# Designing a nanobody against a YlxR family protein

The target is a YlxR family protein from a Desulfobacteraceae bacterium.

Target sequence: MASRKRHIPERTCIGCGAKQSKNELIRLVVDSGGLVVRDDWGKGRGAYVCPNNSCWKGLEKEHILRKAFGREGPIALHSELQGITWGNGNNEIEKRLF

Starting nanobody, numbered sequentially along the chain: QVQLQESGGGLVQAGGSLRLSCAVSGSIFSDASMDWYRQAPGKQRELVASLIKGHIFLYADSVKGRFTITRDNAKNTVYLQMNSLKPEDTAVYYCHADEPDSDNPDIRLRYWGQGTQVTVSS

Modelled complex:
């Protein structure tokens, strides 16, 4: 438990170019059919993006995804990743209420 | 062995509220990602809300501002508070969890509940 908090790798967000701890980023992978999905835990090639609406909005553009994943074929976000909002849980108050 | 059990579904009038619970039995990491999905008759299952890696919140645009995902680690339970319910929120709601295997972090472990029905009458 204690030793995992000492060092967490950094990754570069494909939306804004900022380097952040991997724990603060969303990991995306692409399947063989060109469909991009969230995969928080796997290893291998992935792309990382900040969990904010501006960085995420850019991912709707196919050329951004093609560059991020290094492929020329069709590539798009899975439908479950479209029409989403990163946001504002009020954890302290809601824990107490529920 | 990890099991997820949803509860709190039922019939409610439009404009009403429900709180769904997802009780986790067994041992799961505190930073596991927890999700709520729903599936209406004749439609594909859709993501509703997520608490990713224990601290990052995601909502479908269709529920933003009305639904709230929370986690109570002491009770090992995840909640979905659903306010201002609409007939189009009618669905079976599923709890889902996602974490790496403790021995091989390249292996993704996924767990699904059996679902709880939410019906919103007009």
């Amino acid at each position: 438990m204690a030793s995992r908090k000492r060092h967490i790798p950094e990754r570069t967000c494909i939306g804004c170019g900022a380097k952040q701890s991997k724990n603060e980023l969303i990991r995306l992978v692409v399947d063989s059919g060109g469909l991009v999905v969230r995969d928080d835990w796997g290893k291998g090639r992935g792309a990382y993006v900040c969990p904010n609406n501006s960085c995420w909005k850019g991912l709707e553009k196919e050329h951004i995804l093609r560059k991020a994943f290094g492929r020329e074929g069709p590539i798009a976000l899975h439908s479950e990743l479209q029409g989403i909002t990163w946001g504002n849980g009020n954890n302290e108050i809601e824990k107490r209420l529920f | 062995q990890v099991q997820l059990q949803e509860s709190g579904g039922g019939l409610v009038q439009a404009g009403g509220s429900l709180r769904l619970s997802c009780a986790v039995s067994g041992s799961i990491f505190s930073d596991a990602s927890m999700d709520w999905y729903r599936q209406a008759p004749g439609k594909q299952r859709e993501l509703v809300a997520s608490l990713i890696k224990g601290h990052i919140f995601l909502y479908a645009d269709s529920v933003k501002g009305r639904f709230t995902i929370t986690r109570d680690n002491a009770k090992n339970t995840v909640y979905l508070q659903m306010n201002s319910l609409k007939p189009e929120d009618t669905a079976v709601y599923y709890c889902h969890a996602d974490e790496p295997d403790s021995d091989n972090p390249d292996i993704r472990l996924r767990y699904w509940g059996q679902g709880t029905q939410v019906t919103v009458s007009s």

All structures and binding outcomes described here are computed, not measured.

## S33P/K53R/L58H

In the binder, Ser33 (CDR1) hydrogen-bonds to target Asp40. Lys53 (CDR2) bonds to the backbone of target Lys22 and Leu25, and Leu58 (CDR2) rests against target Ile84 and Trp86. Predicted affinity decreases sharply from the starting design. No reliable complex emerges, so the cause is uncertain, although proline cannot supply the serine's hydroxyl.

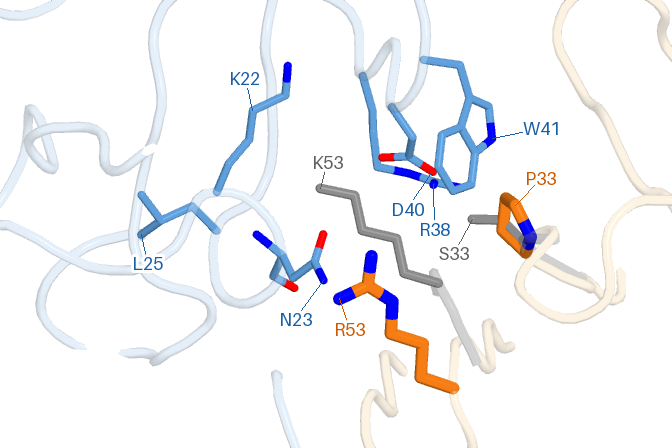
K53R and S33P are overlaid on the earlier pose near target Lys22, Leu25 and Asp40, with old side chains gray, new ones orange and target residues blue. Only one of the repeated predictions is pictured each time, with dashes for its possible hydrogen bonds; a bond that most other predictions lack is treated as absent in the text.

## D31A/L58P/Y59W

Binder Asp31 (CDR1) grazes target Trp41, Leu58 lies against target Ile84 and Trp86, and Tyr59 (CDR2) pairs its backbone with that of target Thr85. This mutant shows a large decrease in predicted affinity, and its placement is uncertain. Proline may distort the binder strand that pairs with the target.

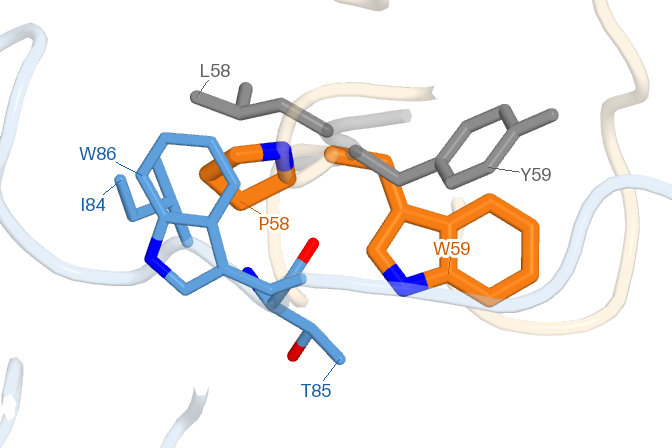
Y59W and L58P are overlaid on the earlier pose beside target Ile84, Thr85 and Trp86.

## L58F/Y59M/E99L

The same CDR2 pair, facing target Ile84 to Trp86, changes along with Glu99 (CDR3), which brushes target Trp41. Predicted affinity decreases steeply, with no dependable binding geometry. Phenylalanine may be too bulky at position 58, though its effect is not isolated.

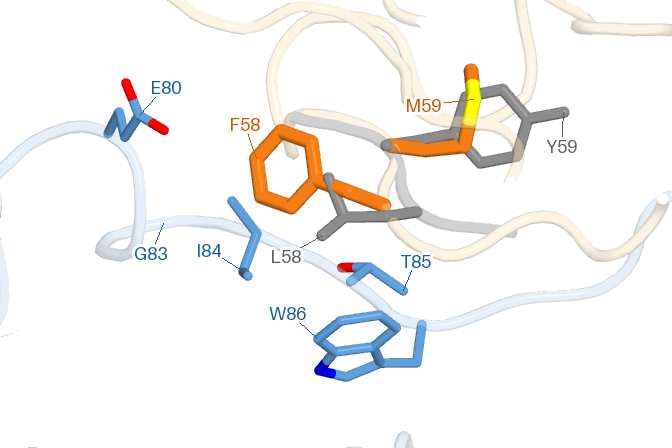
L58F and Y59M are overlaid on the earlier pose near target Ile84, Thr85 and Trp86.

## S33Y/D106E

Binder Ser33 hydrogen-bonds to target Asp40, and Asp106 (CDR3) leans on target Lys43. Predicted affinity increases, and this mutant becomes the best design so far.

Tyr33 lies against target Arg38, Asp40 and Trp41, bonding to the Asp40 side chain and the backbone of Asp39 and Asp40. Glu106 only skims target Lys43. As the pose shifts, binder Tyr37 bonds to target Glu80, Ser50 bonds to target Arg38, and Lys53 forms a salt bridge with target Asp40. Binder Asp98 no longer sits near that like-charged residue. Tyrosine's ring and hydroxyl plausibly suit this aromatic and polar patch, but neither change is tested alone.

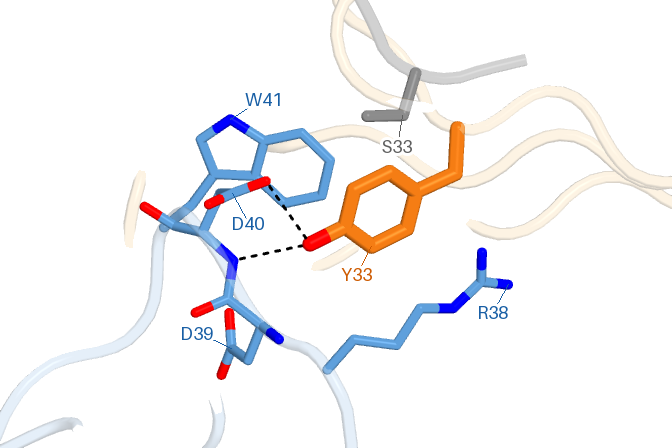
S33Y is shown with target Arg38, Asp39, Asp40 and Trp41.

## K53T/L58I/R108Q

Binder Lys53 and Arg108 (CDR3) form salt bridges with target Asp40 and Asp39, respectively, while Leu58 contacts target Ile84 and Trp86. Predicted affinity decreases greatly relative to S33Y/D106E. The complex is poorly defined, but removing positive charge opposite the aspartates is a plausible cost.

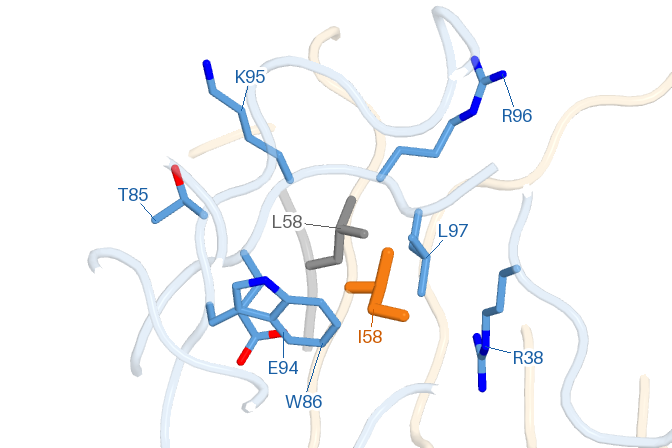
L58I is shown with target Arg38, Thr85 and Trp86.

## K53S/Y59L/R108K

Binder Lys53 and Arg108 pair with those same aspartates, and Tyr59 contacts target Thr85 and Gly87. The result is a large decrease in predicted affinity.

Ser53 makes no lasting contact, and Lys108 only brushes target Asp39 and Trp41. Leu59 keeps the backbone pairing and meets target Phe98. In the shifted pose, binder Tyr33 loses its bonds to the target backbone. A weakened hold around the aspartates probably contributes.

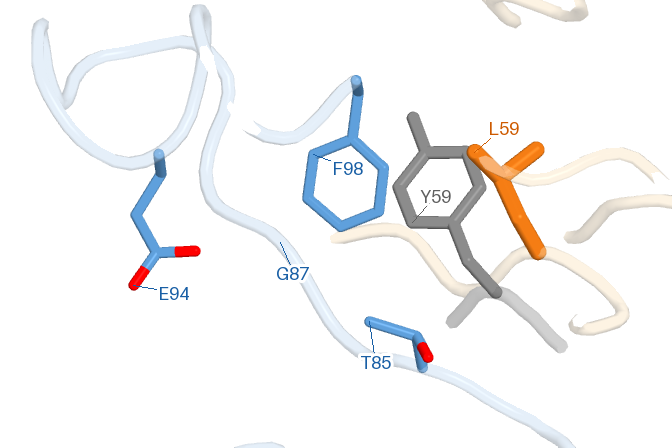
Y59L is shown with target Thr85, Gly87 and Phe98.

## S30G/I52R/G54E

Binder Ser30 (CDR1) and Gly54 (CDR2) have no persistent contacts, whereas Ile52 (CDR2) sits against target Ile26 and Trp86. Predicted affinity decreases markedly, and the binder cannot be placed reliably. Arginine may be a poor match for that nonpolar surface.

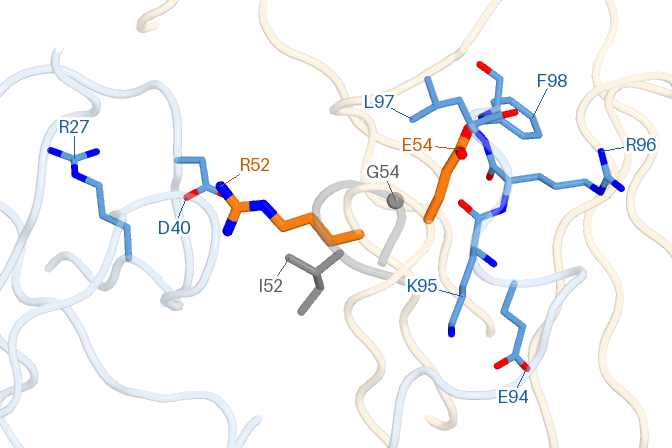
I52R and G54E are overlaid on the earlier pose with target Arg27, Asp40 and Glu94 to Phe98.

## S50N/I52T

In CDR2, Ser50 hydrogen-bonds to target Arg38, and Ile52 contacts target Ile26 and Trp86. A large decrease in predicted affinity follows, without a trustworthy pose. Threonine offers less nonpolar surface than isoleucine, and asparagine may not reproduce the serine's bond.

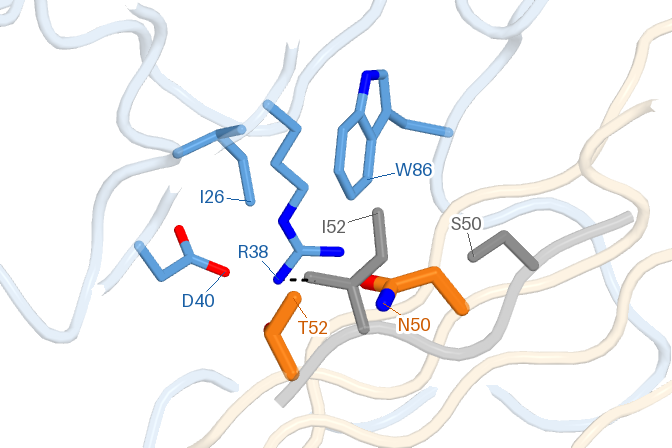
I52T and S50N are shown with target Ile26, Arg38 and Trp86.

## Y33V/H55R/F57R

Binder Tyr33 engages target Arg38 to Trp41. In CDR2, His55 bonds to target Asn23 and Glu24, while Phe57 pairs its backbone with target Gly87 and touches target Glu94. Predicted affinity decreases sharply, leaving the binding mode unresolved. Valine lacks tyrosine's reach and hydroxyl, although either arginine could also be responsible.

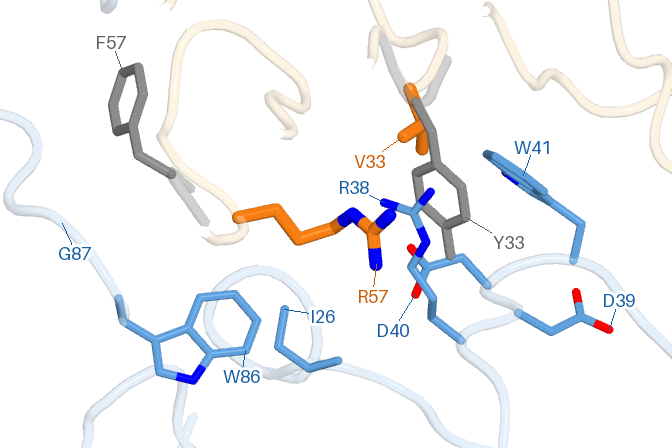
F57R and Y33V are overlaid on the earlier pose near target Asp40, Trp41 and Gly87.

## D35Q/L58V/Y59T

Binder Asp35 (CDR1) forms a salt bridge with target Arg38, while Leu58 and Tyr59 run alongside target Ile84 to Gly87. This mutant's predicted affinity decreases greatly, and no convincing complex forms. Neutral glutamine cannot keep the salt bridge, which may explain part of the loss.

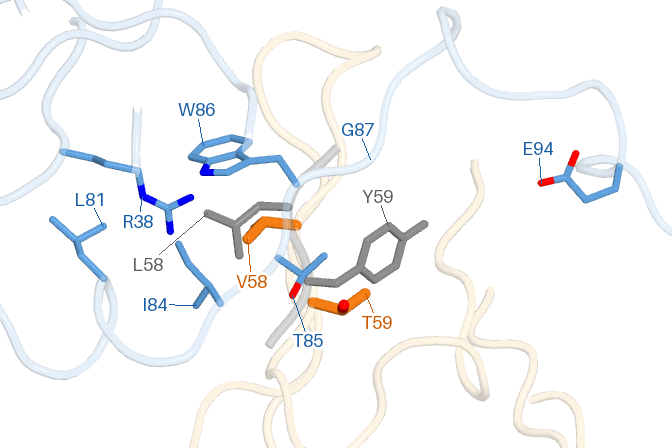
Y59T and L58V are shown with target Ile84, Thr85, Trp86 and Gly87.

## I52Y/F57I/L58K

Binder Ile52 and Leu58 both contact target Trp86, and Phe57 pairs with target Gly87. Predicted affinity decreases steeply, with an uncertain pose. A larger ring and a charged lysine may fit poorly around the tryptophan.

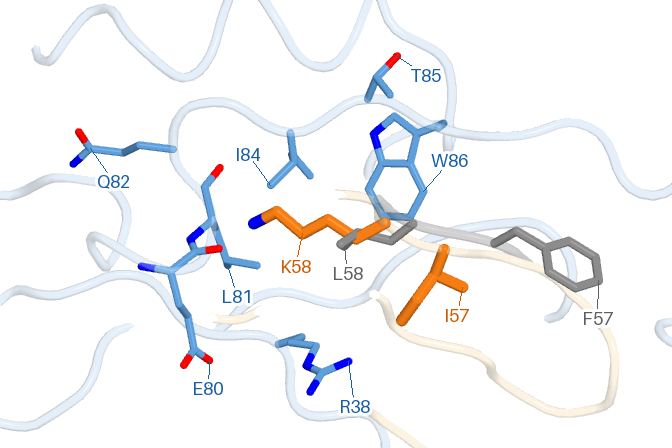
F57I and L58K are overlaid on the earlier pose near target Ile84, Thr85 and Trp86.

## Y33F/F57Y

One hydroxyl is removed from binder Tyr33, which bonds to target Asp39 and Asp40. Another is added to Phe57, beside target Gly87 and Glu94. Predicted affinity decreases, so S33Y/D106E remains the best design so far.

Phe33 still contacts target Asp40 and Trp41 but makes no hydrogen bonds. Tyr57 keeps its backbone pairing and lies along target Gly87 to Gly89. The pose shifts, and binder Glu106 gains a salt bridge with target Lys43. The missing hydroxyl at position 33 is the likeliest cause, though it is not isolated.

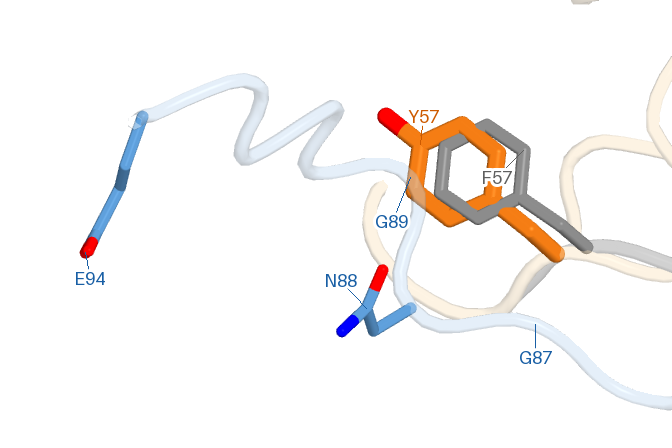
F57Y is shown with target Gly87, Asn88, Gly89 and Glu94.

## L58G/P105R/E106D

Binder Leu58 rests against target Ile84 and Trp86. In CDR3, Pro105 and Glu106 only graze target Trp41 and Lys43, respectively. Predicted affinity increases, making this mutant the best design so far.

Arg105 lies against target Trp41 and bonds to its backbone, and the restored Asp106 does the same with target Lys43. Gly58 makes only light contact, but the pose shifts so that binder Leu47 meets target Ile84 and Ser50 meets target Trp86. Removing the leucine side chain may let these surfaces settle together while CDR3 gains a firmer hold. The individual contributions remain unknown.

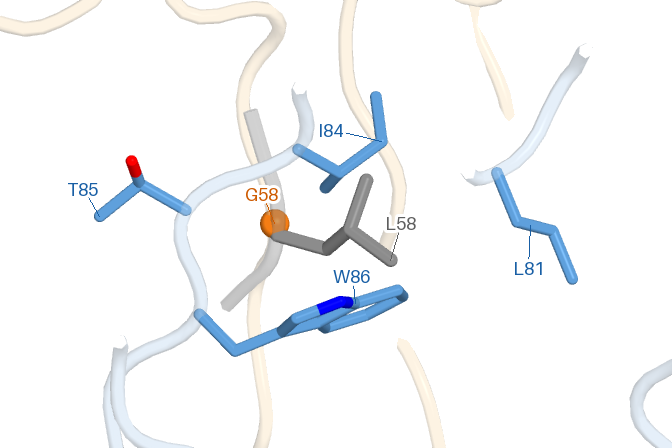
L58G is shown with target Leu81, Ile84, Thr85 and Trp86.

## S50N/K53R/Y59M

Binder Ser50 contacts target Arg38 and Trp86, Lys53 links the backbone of target Lys22 and Leu25 to target Asp40, and Tyr59 pairs with target Thr85. Compared with the best design so far, predicted affinity decreases.

Asn50 still touches the tryptophan but loses the bond to Arg38. Arg53 keeps its salt bridge and bonds to the backbone of target Asn23 in place of Lys22, while Met59 preserves the strand pairing. The lost Arg38 bond may matter most, since the earlier mutant containing Asn50 also fares poorly.

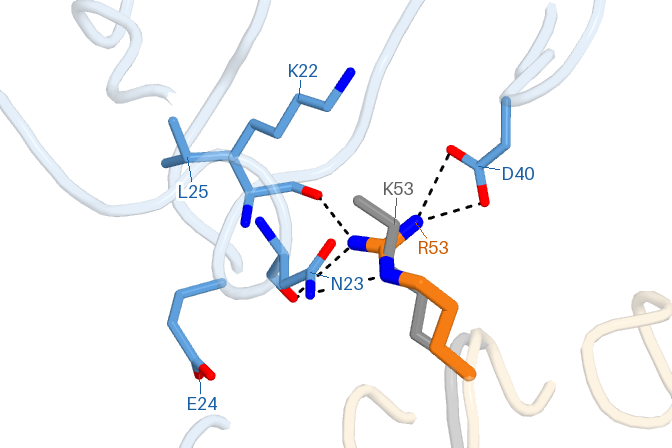
K53R is shown with target Lys22, Asn23, Leu25 and Asp40.

## Y33A/F57E

Binder Tyr33 spans target Arg38 to Trp41, and Phe57 pairs with the backbone of target Gly87. Predicted affinity decreases by a wide margin, and no reliable pose is found. Alanine gives up both ring and hydroxyl, a probable cost, though the glutamate may contribute too.

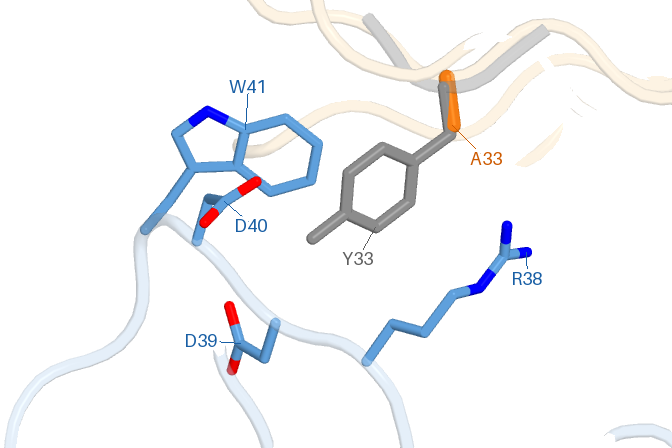
Y33A is overlaid on the earlier pose with target Arg38, Asp39, Asp40 and Trp41.

## S50E/I56Y

Binder Ser50 contacts target Arg38 and Trp86, while Ile56 (CDR2) nestles among target Glu24, Ile26, Pro51 and Trp86. There is a large decrease in predicted affinity, and the complex is ill defined. Both replacements are larger and may crowd the tryptophan, despite glutamate's potential to pair with Arg38.

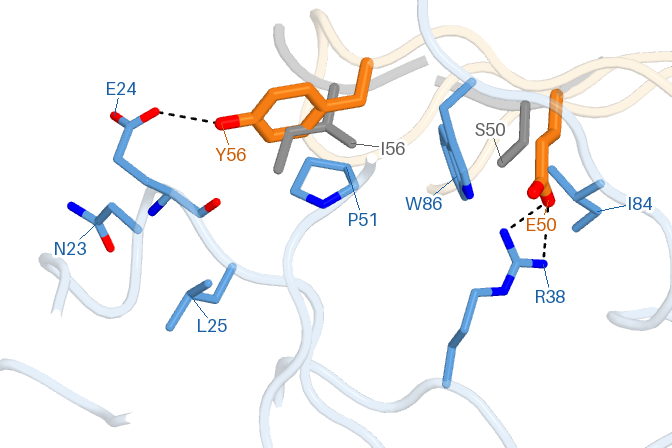
I56Y and S50E are shown with target Glu24, Arg38, Pro51 and Trp86.

## The final design

The best design overall carries S33Y/L58G/P105R, with position 106 back to aspartate. Its predicted affinity is far higher than that of the starting design, and its interface is modelled with confidence.

Final sequence: QVQLQESGGGLVQAGGSLRLSCAVSGSIFSDAYMDWYRQAPGKQRELVASLIKGHIFGYADSVKGRFTITRDNAKNTVYLQMNSLKPEDTAVYYCHADEPDSDNRDIRLRYWGQGTQVTVSS

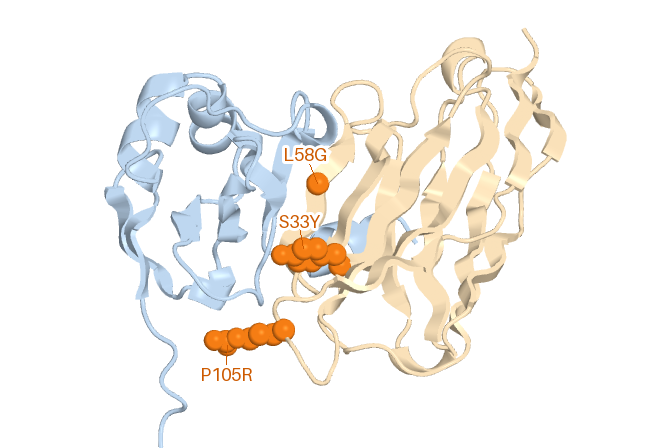
The final complex is shown with the target pale blue, the binder pale orange and the side chains that differ from the start as orange spheres.

## What this target wants from a binder

Around target Arg38 to Lys43, the predictions favor tyrosine at binder position 33, where it provides both packing and hydrogen bonds. They also favor Asp35 and a small Ser50 facing target Arg38, Lys53 and Arg108 facing the target's aspartates, and Arg105 and Asp106 along target Trp41 and Lys43.

Along target Gly83 to Gly87, the models favor backbone pairing through binder Phe57, Tyr59 and Asp61. Nonpolar Ile52 and Ile56 cover target Trp86, and glycine at position 58 accompanies contact between binder Leu47 and target Ile84.

The predictions argue against losing the Tyr33 hydroxyl, removing the charges at binder positions 35, 53 and 108, or placing bulkier or charged side chains around target Trp86. Because every mutant combines changes, these preferences are inferences rather than isolated effects.